# Mutating a nanobody against a Cytophagales four helix bundle protein

The target is a four helix bundle protein from Cytophagales: MDDLEKRLKMFMLRCVKVCRTLPKEYEAQHFAHQLIRSSSSAAANFRAVRRGRSQKEFFAKLSVTLEELDESLFWLETIVFTEIVPERRLKELIDEGYQVLKILSKSRKTVSD

The starting binder is a nanobody, numbered sequentially along its chain: DVQLVESGGGLVQPGGSLRLSCAASGDISRVWLMGWYRQAPGKQRELVATINVFGLRNYADSVKGRFTISRDNAKNTVYLQMNSLRPEDTAVYYCNAKAATRGGSDEDYWGQGTLVTVSS

Predicted structure:
Amino acid sequence: MDDLEKRLKMFMLRCVKVCRTLPKEYEAQHFAHQLIRSSSSAAANFRAVRRGRSQKEFFAKLSVTLEELDESLFWLETIVFTEIVPERRLKELIDEGYQVLKILSKSRKTVSD
Amino acid sequence: DVQLVESGGGLVQPGGSLRLSCAASGDISRVWLMGWYRQAPGKQRELVATINVFGLRNYADSVKGRFTISRDNAKNTVYLQMNSLRPEDTAVYYCNAKAATRGGSDEDYWGQGTLVTVSS
């Protein structure tokens, strides 16, 4: 559990580092803005999951975390698809994001049941 | 690759207690669920208890109130505290870890099993 909060925070930081290296062109800066917003939102909402006081709040914050993490993966993949950054540079980050997404998604499902 | 090593099995009298341990090692970053299953002679393997990454615990009806699953994240170890043991609890107990994949299916990892015998 503690490792997942740290992993999401580090995921956000790695997304920020990626954005710092993107070209100044319009589309790259648009994707960068979106990636920073969604990855920071995922990390912040997951931190709130740990500190929620009700099952309803826990589930709601976890659901937001999953939505924002999934969106972050979309923006990372878009950066690769548009050839702004080669796949090899983002592969590990994307893989980490998917690992965390799957773990949280499966674990949320066991809570809702 | 996830390796699971169980310990703590043995012979105990009815009403007694045992604590099973399952140490996990290897690539545990994908593990989202850990648990204990058991298989008695002539029976199918059955779920005993699970614990997920949020610490949510589930138990089989036959062990509720008597068994407690717990986890030490620093040691990557899951425990099964078994109290008020009955002859019906006699089985080989297996540790299980479910690891998420990019596909739809989980990967299941199993320990070698540890024998628990509850007998006079």

Every structure and every effect on binding described here comes from computation, not from experiment.

## CDR1 and the target helix from D95 to T110

Predicted affinity for the target after W32M+R102E is reduced. In the starting design, W32 in CDR1 lies against target I103, K106 and T110, while R102 in CDR3 forms a salt bridge with target D95 and a backbone hydrogen bond to target K102. The mutant cannot be placed reliably on the target. Losing a broad ring and putting an acid near an aspartate are both plausible causes, and the starting design remains the baseline.

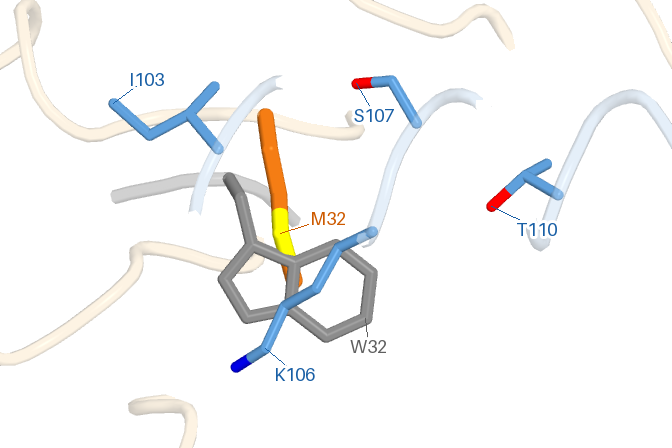
W32M beside target I103, K106, S107 and T110, with the old side chain gray, the new one orange and target residues blue. In every panel, a dashed line is a polar contact in that particular model; only those that persist from model to model count as bonds in the text.

Scoring of R30A places its predicted binding above the baseline. The CDR1 arginine rests against target Q99, whereas alanine only grazes target Q99 and I103. Less contact does not explain a gain, though removing a long, positive side chain may suit a helix that carries several lysines. R30A enters the baseline.

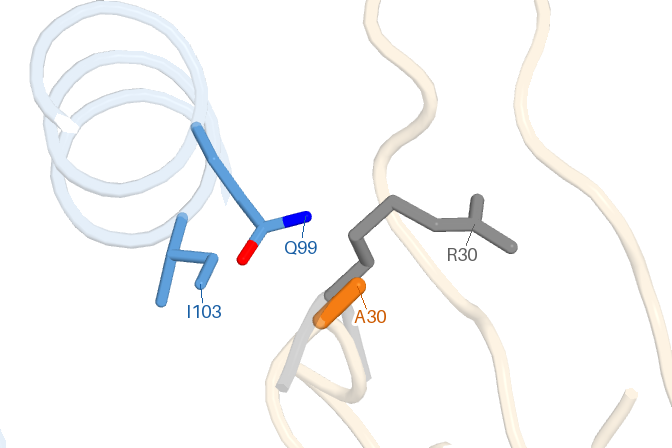
R30A with target Q99 and I103.

## CDR2 and the hydrophobic patch

N52D+V53I in the binder is expected to lower affinity sharply. Binder N52 hydrogen bonds to target T110 and the backbone of target S107, and binder V53 nestles against target M1, L4 and I103. The mutant has no dependable binding mode. Aspartate cannot donate a hydrogen bond as asparagine does, and isoleucine needs more room than valine, so either could be responsible. Neither is kept.

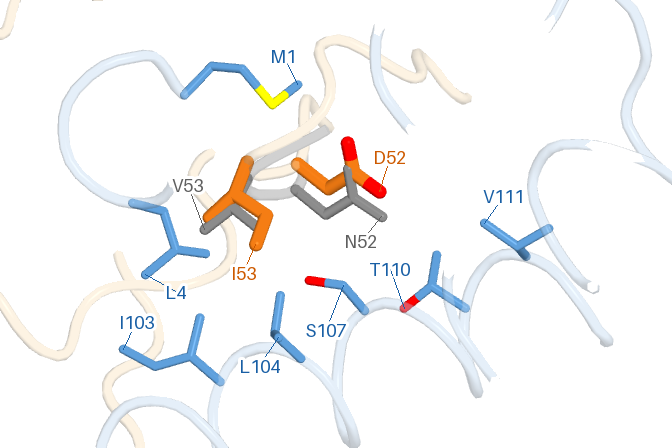
N52D+V53I with target M1, L4, I103, L104, S107, T110 and V111.

For F54Y+L56M, the model expects binding to fall. Binder F54 sits in a largely hydrophobic patch formed by target F46, F58, L62, L104 and S107. Tyrosine keeps these neighbours, reaches target V111 and hydrogen bonds to the backbone of target L104. Methionine, like the leucine it replaces, touches target F58 and V111. The hydrogen bond to target S107 passes from binder N52 to the V53 backbone. The added contacts may not repay burying a hydroxyl or fixing a flexible methionine in place, and the pair is dropped.

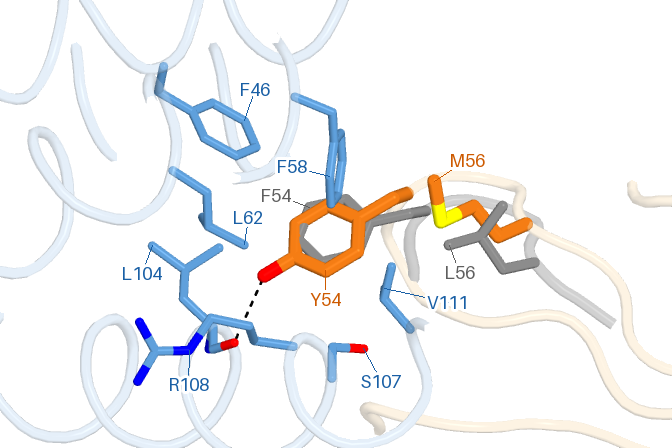
F54Y+L56M with target F46, F58, L62, L104, S107, R108 and V111.

The model says V53L weakens the interface. Valine fits against target M1, L4 and I103, but with leucine the position of the nanobody becomes uncertain. Both residues are hydrophobic, which suggests that size or shape matters here. Valine stays.

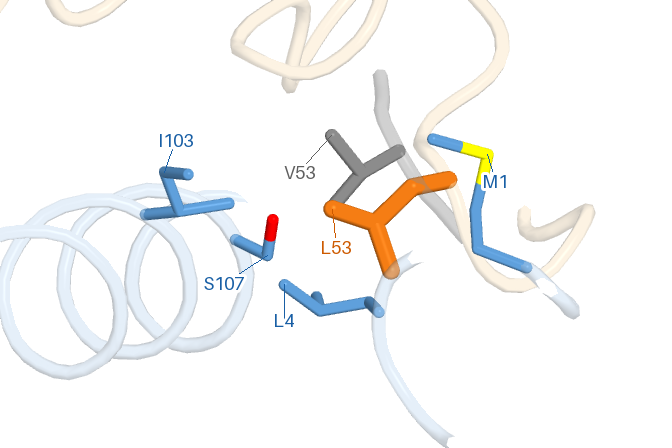
V53L with target M1, L4, I103 and S107.

## The hydrophobic patch and its surroundings

Our calculations indicate that I28L+R57T favors complex formation. Neither original residue holds a lasting contact with the target. Afterwards, L28 in CDR1 just brushes target M1, and T57 in CDR2 remains out of contact. Nearby, binder N52 settles against target S107, and binder N58 gains a hydrogen bond to the backbone of target T110. The benefit may be indirect, through better seating of CDR2, and cannot be assigned to either mutation. Both join the baseline.

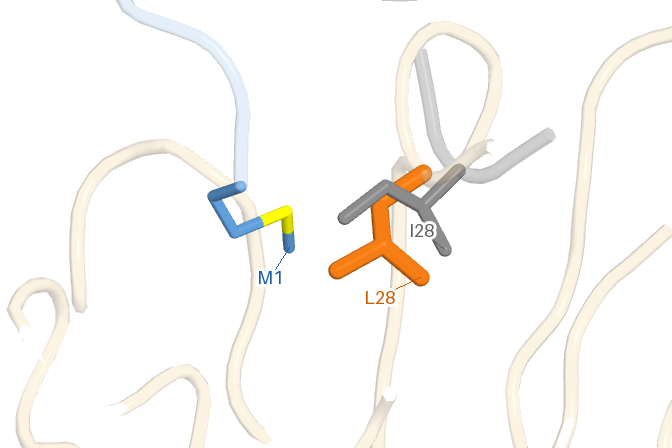
I28L with target M1.

Predicted affinity after F54L is essentially unchanged. Leucine still meets target F46, F58, L62 and S107, although it no longer reaches target L104. Elsewhere, CDR3 trades some contacts around target K102 and K106, and binder N58 loses its bond to target T110. The patch apparently accepts a sizeable hydrophobic residue without a ring. With nothing gained, the baseline keeps F54.

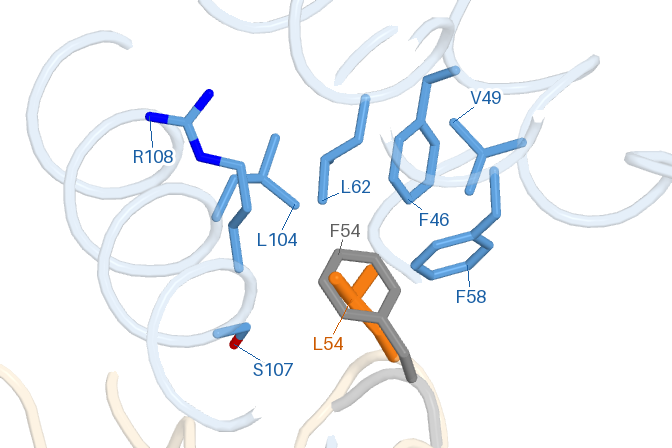
F54L with target F46, V49, F58, L62, L104, S107 and R108.

V53L+G103K scores below the baseline in predicted binding. Binder residue 53 keeps target L4 but exchanges target I103 for S107. In CDR3, the lysine gives up glycine's faint contact with target K102. Binder A100 gains contacts, but W32 loses target I103, and binder R102 leaves target D95 and comes close to the like charge of target R7. Since V53L also does worse alone, the lysine need not be at fault. Both are discarded.

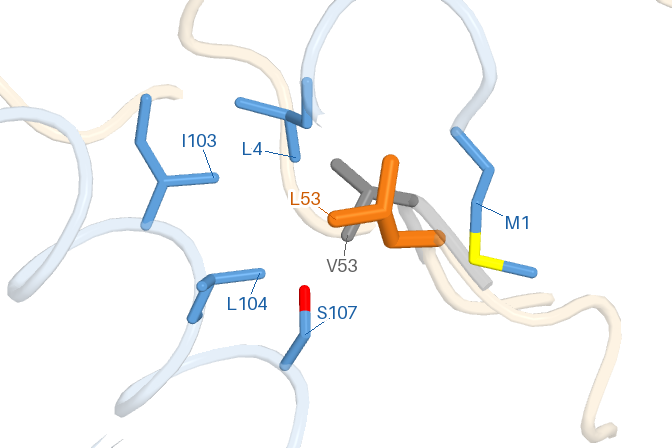
V53L with target M1, L4, I103, L104 and S107.

## Around target T110 and along CDR3

L33K is expected to lower affinity greatly. This CDR1 leucine only skims target T110, and lysine makes no persistent contact. Yet binder W32, N52 and N58 all lose their interactions with target T110, while binder G104 picks up a backbone hydrogen bond to target K106. A long, charged side chain seems to unsettle the residues gathered around the threonine. The baseline is retained.

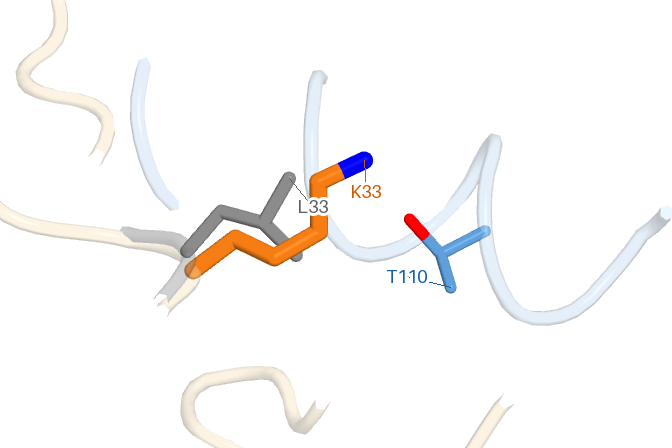
L33K with target T110.

For R102H+D106G, the model expects binding to fall steeply. These CDR3 residues supply two salt bridges, binder R102 to target D95 and binder D106 to target K106. Both vanish, and the nanobody binds in a different position, with the histidine against target D113 and the glycine backbone hydrogen bonded to target Q55. The charges may together help orient the nanobody, so far as a double mutant can show. The pair is not kept.

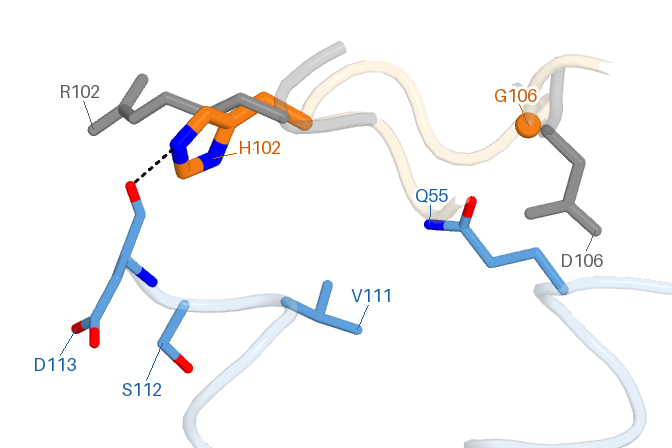
R102H+D106G with target Q55, V111, S112 and D113, the old binder laid onto the new pose.

The model says L33V strengthens the interface. Valine sits properly against target T110, where leucine makes only glancing contact. Binder N52 also closes on the threonine, and the backbones of binder V53 and A100 hydrogen bond to target S107 and Q99, respectively. The gain comes despite V53 losing target I103 and R102 losing its salt bridge to target D95. A compact, uncharged side chain probably allows a closer approach. L33V is carried forward.

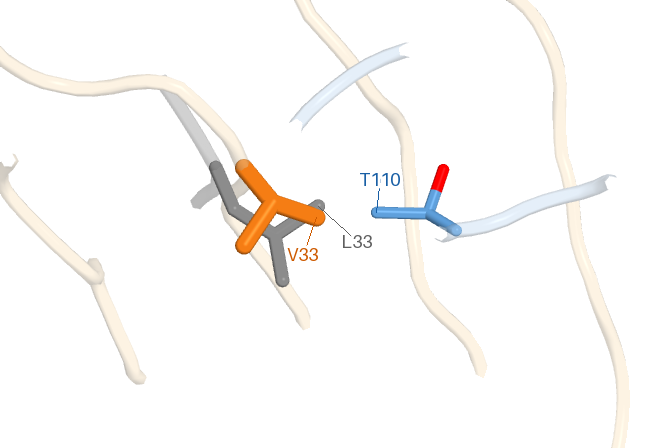
L33V with target T110.

Our calculations indicate that V31T+G103S is about neutral toward complex formation. Binder residue 31 lightly touches target I103 before and after, and binder residue 103 does the same with target K102. Both lie at the margin of the interface, where small polar replacements seem to matter little. The baseline stands.

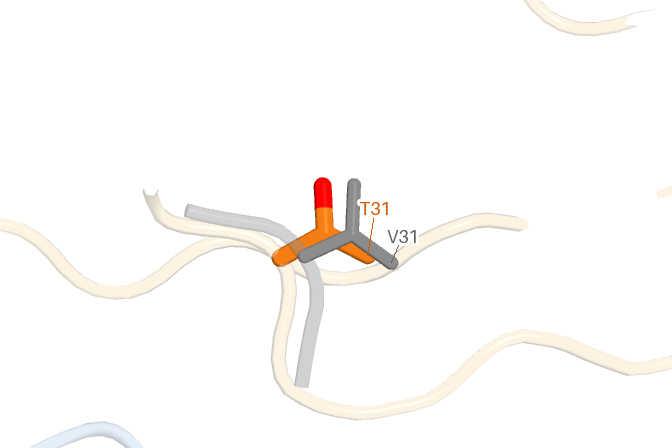
V31T, with no target residue close enough to be drawn.

Predicted affinity after V33D+F54L is much reduced. Aspartate keeps only a trace of valine's contact with target T110, and the leucine loses target L62 and L104 while picking up target M1. Binder W32 comes away from target S107 and T110, and new CDR3 bonds to target K102 do not compensate. Because F54L alone is neutral on an earlier baseline, the aspartate is the likelier cause. As with lysine, charge at binder position 33 appears disruptive, and both mutations are dropped.

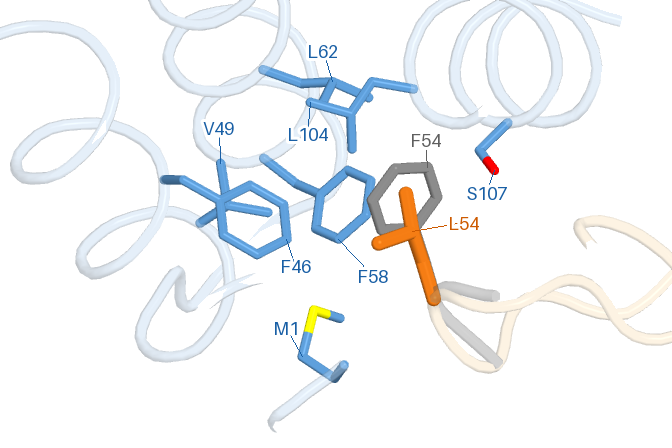
F54L with target M1, F46, V49, F58, L62, L104 and S107.

Scoring of N58Y places its predicted binding far below the baseline. This CDR2 asparagine has only slight contact with target T110 in the current baseline, and tyrosine makes no stable contact. Binder A30 and V53 gain contacts, but V33 loses target T110, N52 no longer rests on target S107, and W32 loses its backbone hydrogen bond to that serine. The bulky ring may displace its neighbours, so asparagine stays.

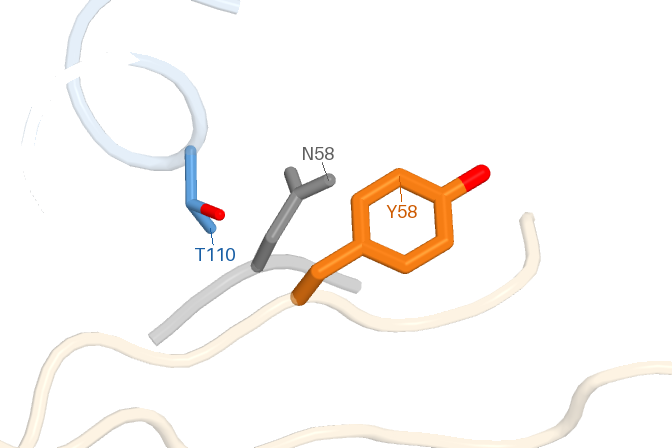
N58Y with target T110.

## CDR3 at target K102 and K106, and CDR2 at S107

G103D in the binder is expected to leave affinity roughly intact. Aspartate, like glycine, only brushes target K102. An acid near a lysine might seem attractive, but no salt bridge appears, perhaps because the position is too exposed. The baseline keeps glycine.

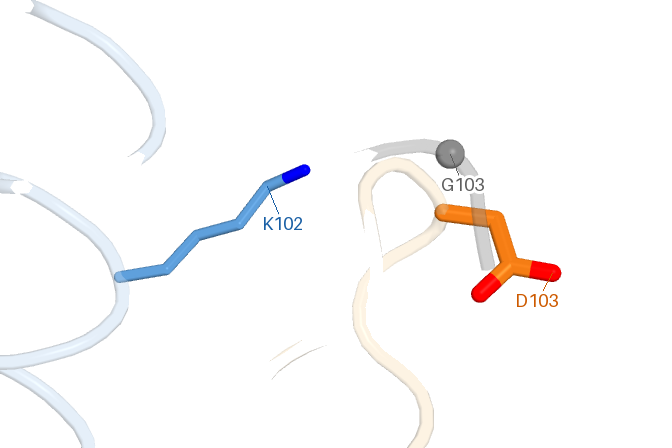
G103D with target K102, the old binder laid onto the new pose.

For F54V+A100T, the model expects a large fall in binding. Valine touches target F46, V49 and L62 but gives up target F58, L104 and S107. In CDR3, threonine lies against target K106 and lacks alanine's backbone hydrogen bond to target Q99. Binder L56 and T57 engage target Q55, while W32, V53 and T101 lose interactions with target S107 or K102. Valine may be too small for a patch that leucine fills adequately, although the threonine could share the blame. Neither is adopted.

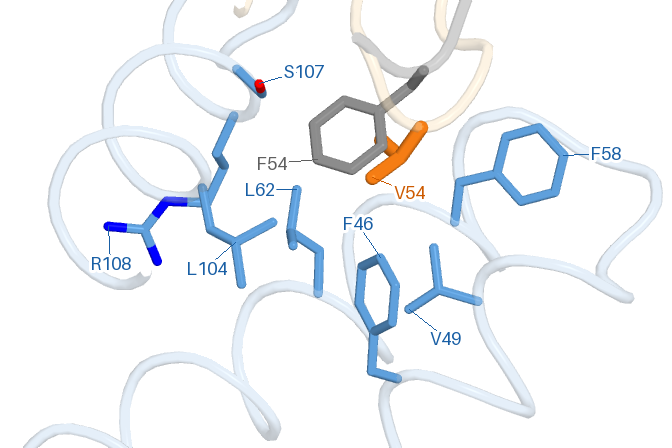
F54V with target F46, V49, F58, L62, L104, S107 and R108.

The model says A100V+G104Q strengthens the interface. In place of alanine's backbone hydrogen bond to target Q99, valine lies against target K102, I103 and K106. The glutamine grazes target K106, much as glycine grazes target K102. Binder V53 regains target I103 but loses its bond to target S107, and V33 and N52 loosen against target T110. Binder R102 recovers its salt bridge to target D95, though near the like charge of target K91. Valine plausibly suits the isoleucine and the nonpolar stems of the lysines, but neither mutation is tested alone. Both enter the baseline.

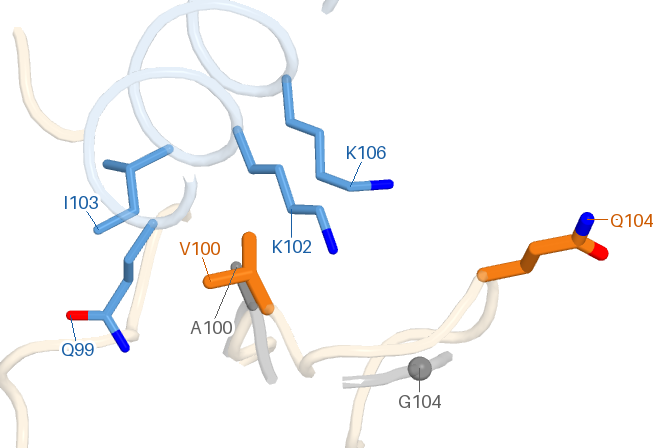
A100V+G104Q with target Q99, K102, I103 and K106.

Our calculations indicate that N52T strongly disfavors complex formation. Asparagine rests on target S107 and hydrogen bonds to its backbone and to target T110. Threonine keeps only a faint contact with the serine, and binder W32 and N58 lose target T110 as well. Its shorter side chain presumably cannot bridge the two sites as the amide does. N52 is retained.

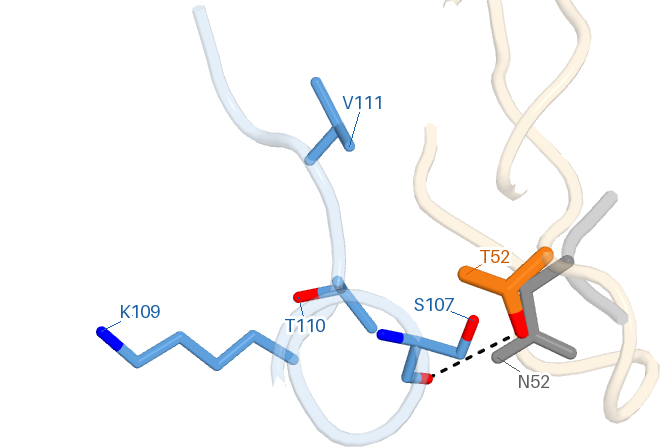
N52T with target S107, K109, T110 and V111.

## The complex as a whole

The best design carries I28L+R30A+L33V+R57T+A100V+G104Q. It has a confidently modelled interface and is predicted to bind far better than the starting nanobody.

Its sequence is: DVQLVESGGGLVQPGGSLRLSCAASGDLSAVWVMGWYRQAPGKQRELVATINVFGLTNYADSVKGRFTISRDNAKNTVYLQMNSLRPEDTAVYYCNAKAVTRGQSDEDYWGQGTLVTVSS

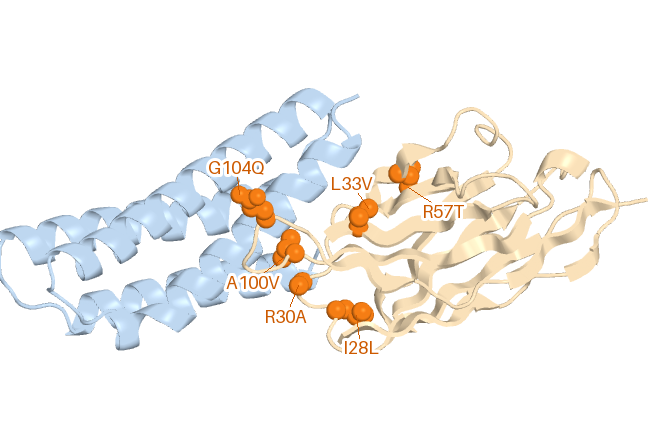
The whole final complex, with the target pale blue, the binder pale orange and the side chains that differ from the start as orange spheres.

## What this target wants from a binder

The predictions favor a large hydrophobic side chain at binder position 54, phenylalanine or leucine, in the patch around target F46, F58 and L62. Beside it, binder L56 covers target F58 and V111, and a compact V53 fits against target L4 and I103.

Around target S107 and T110, they favor the hydrogen bonding amide of binder N52, the broad ring of W32, asparagine at 58 and a small, uncharged residue at 33. In CDR3, the preferred design sets V100 against target K102, I103 and K106, and pairs binder R102 with target D95 and binder D106 with target K106. Alanine is preferred to arginine at binder position 30, while positions 31 and 103 tolerate small polar residues.

The predictions argue against charge at binder position 33, leucine at 53, tyrosine at 58, replacing N52, and removing both CDR3 salt bridges. Tyrosine and valine at 54 also call for caution, although each is seen only in a double mutant.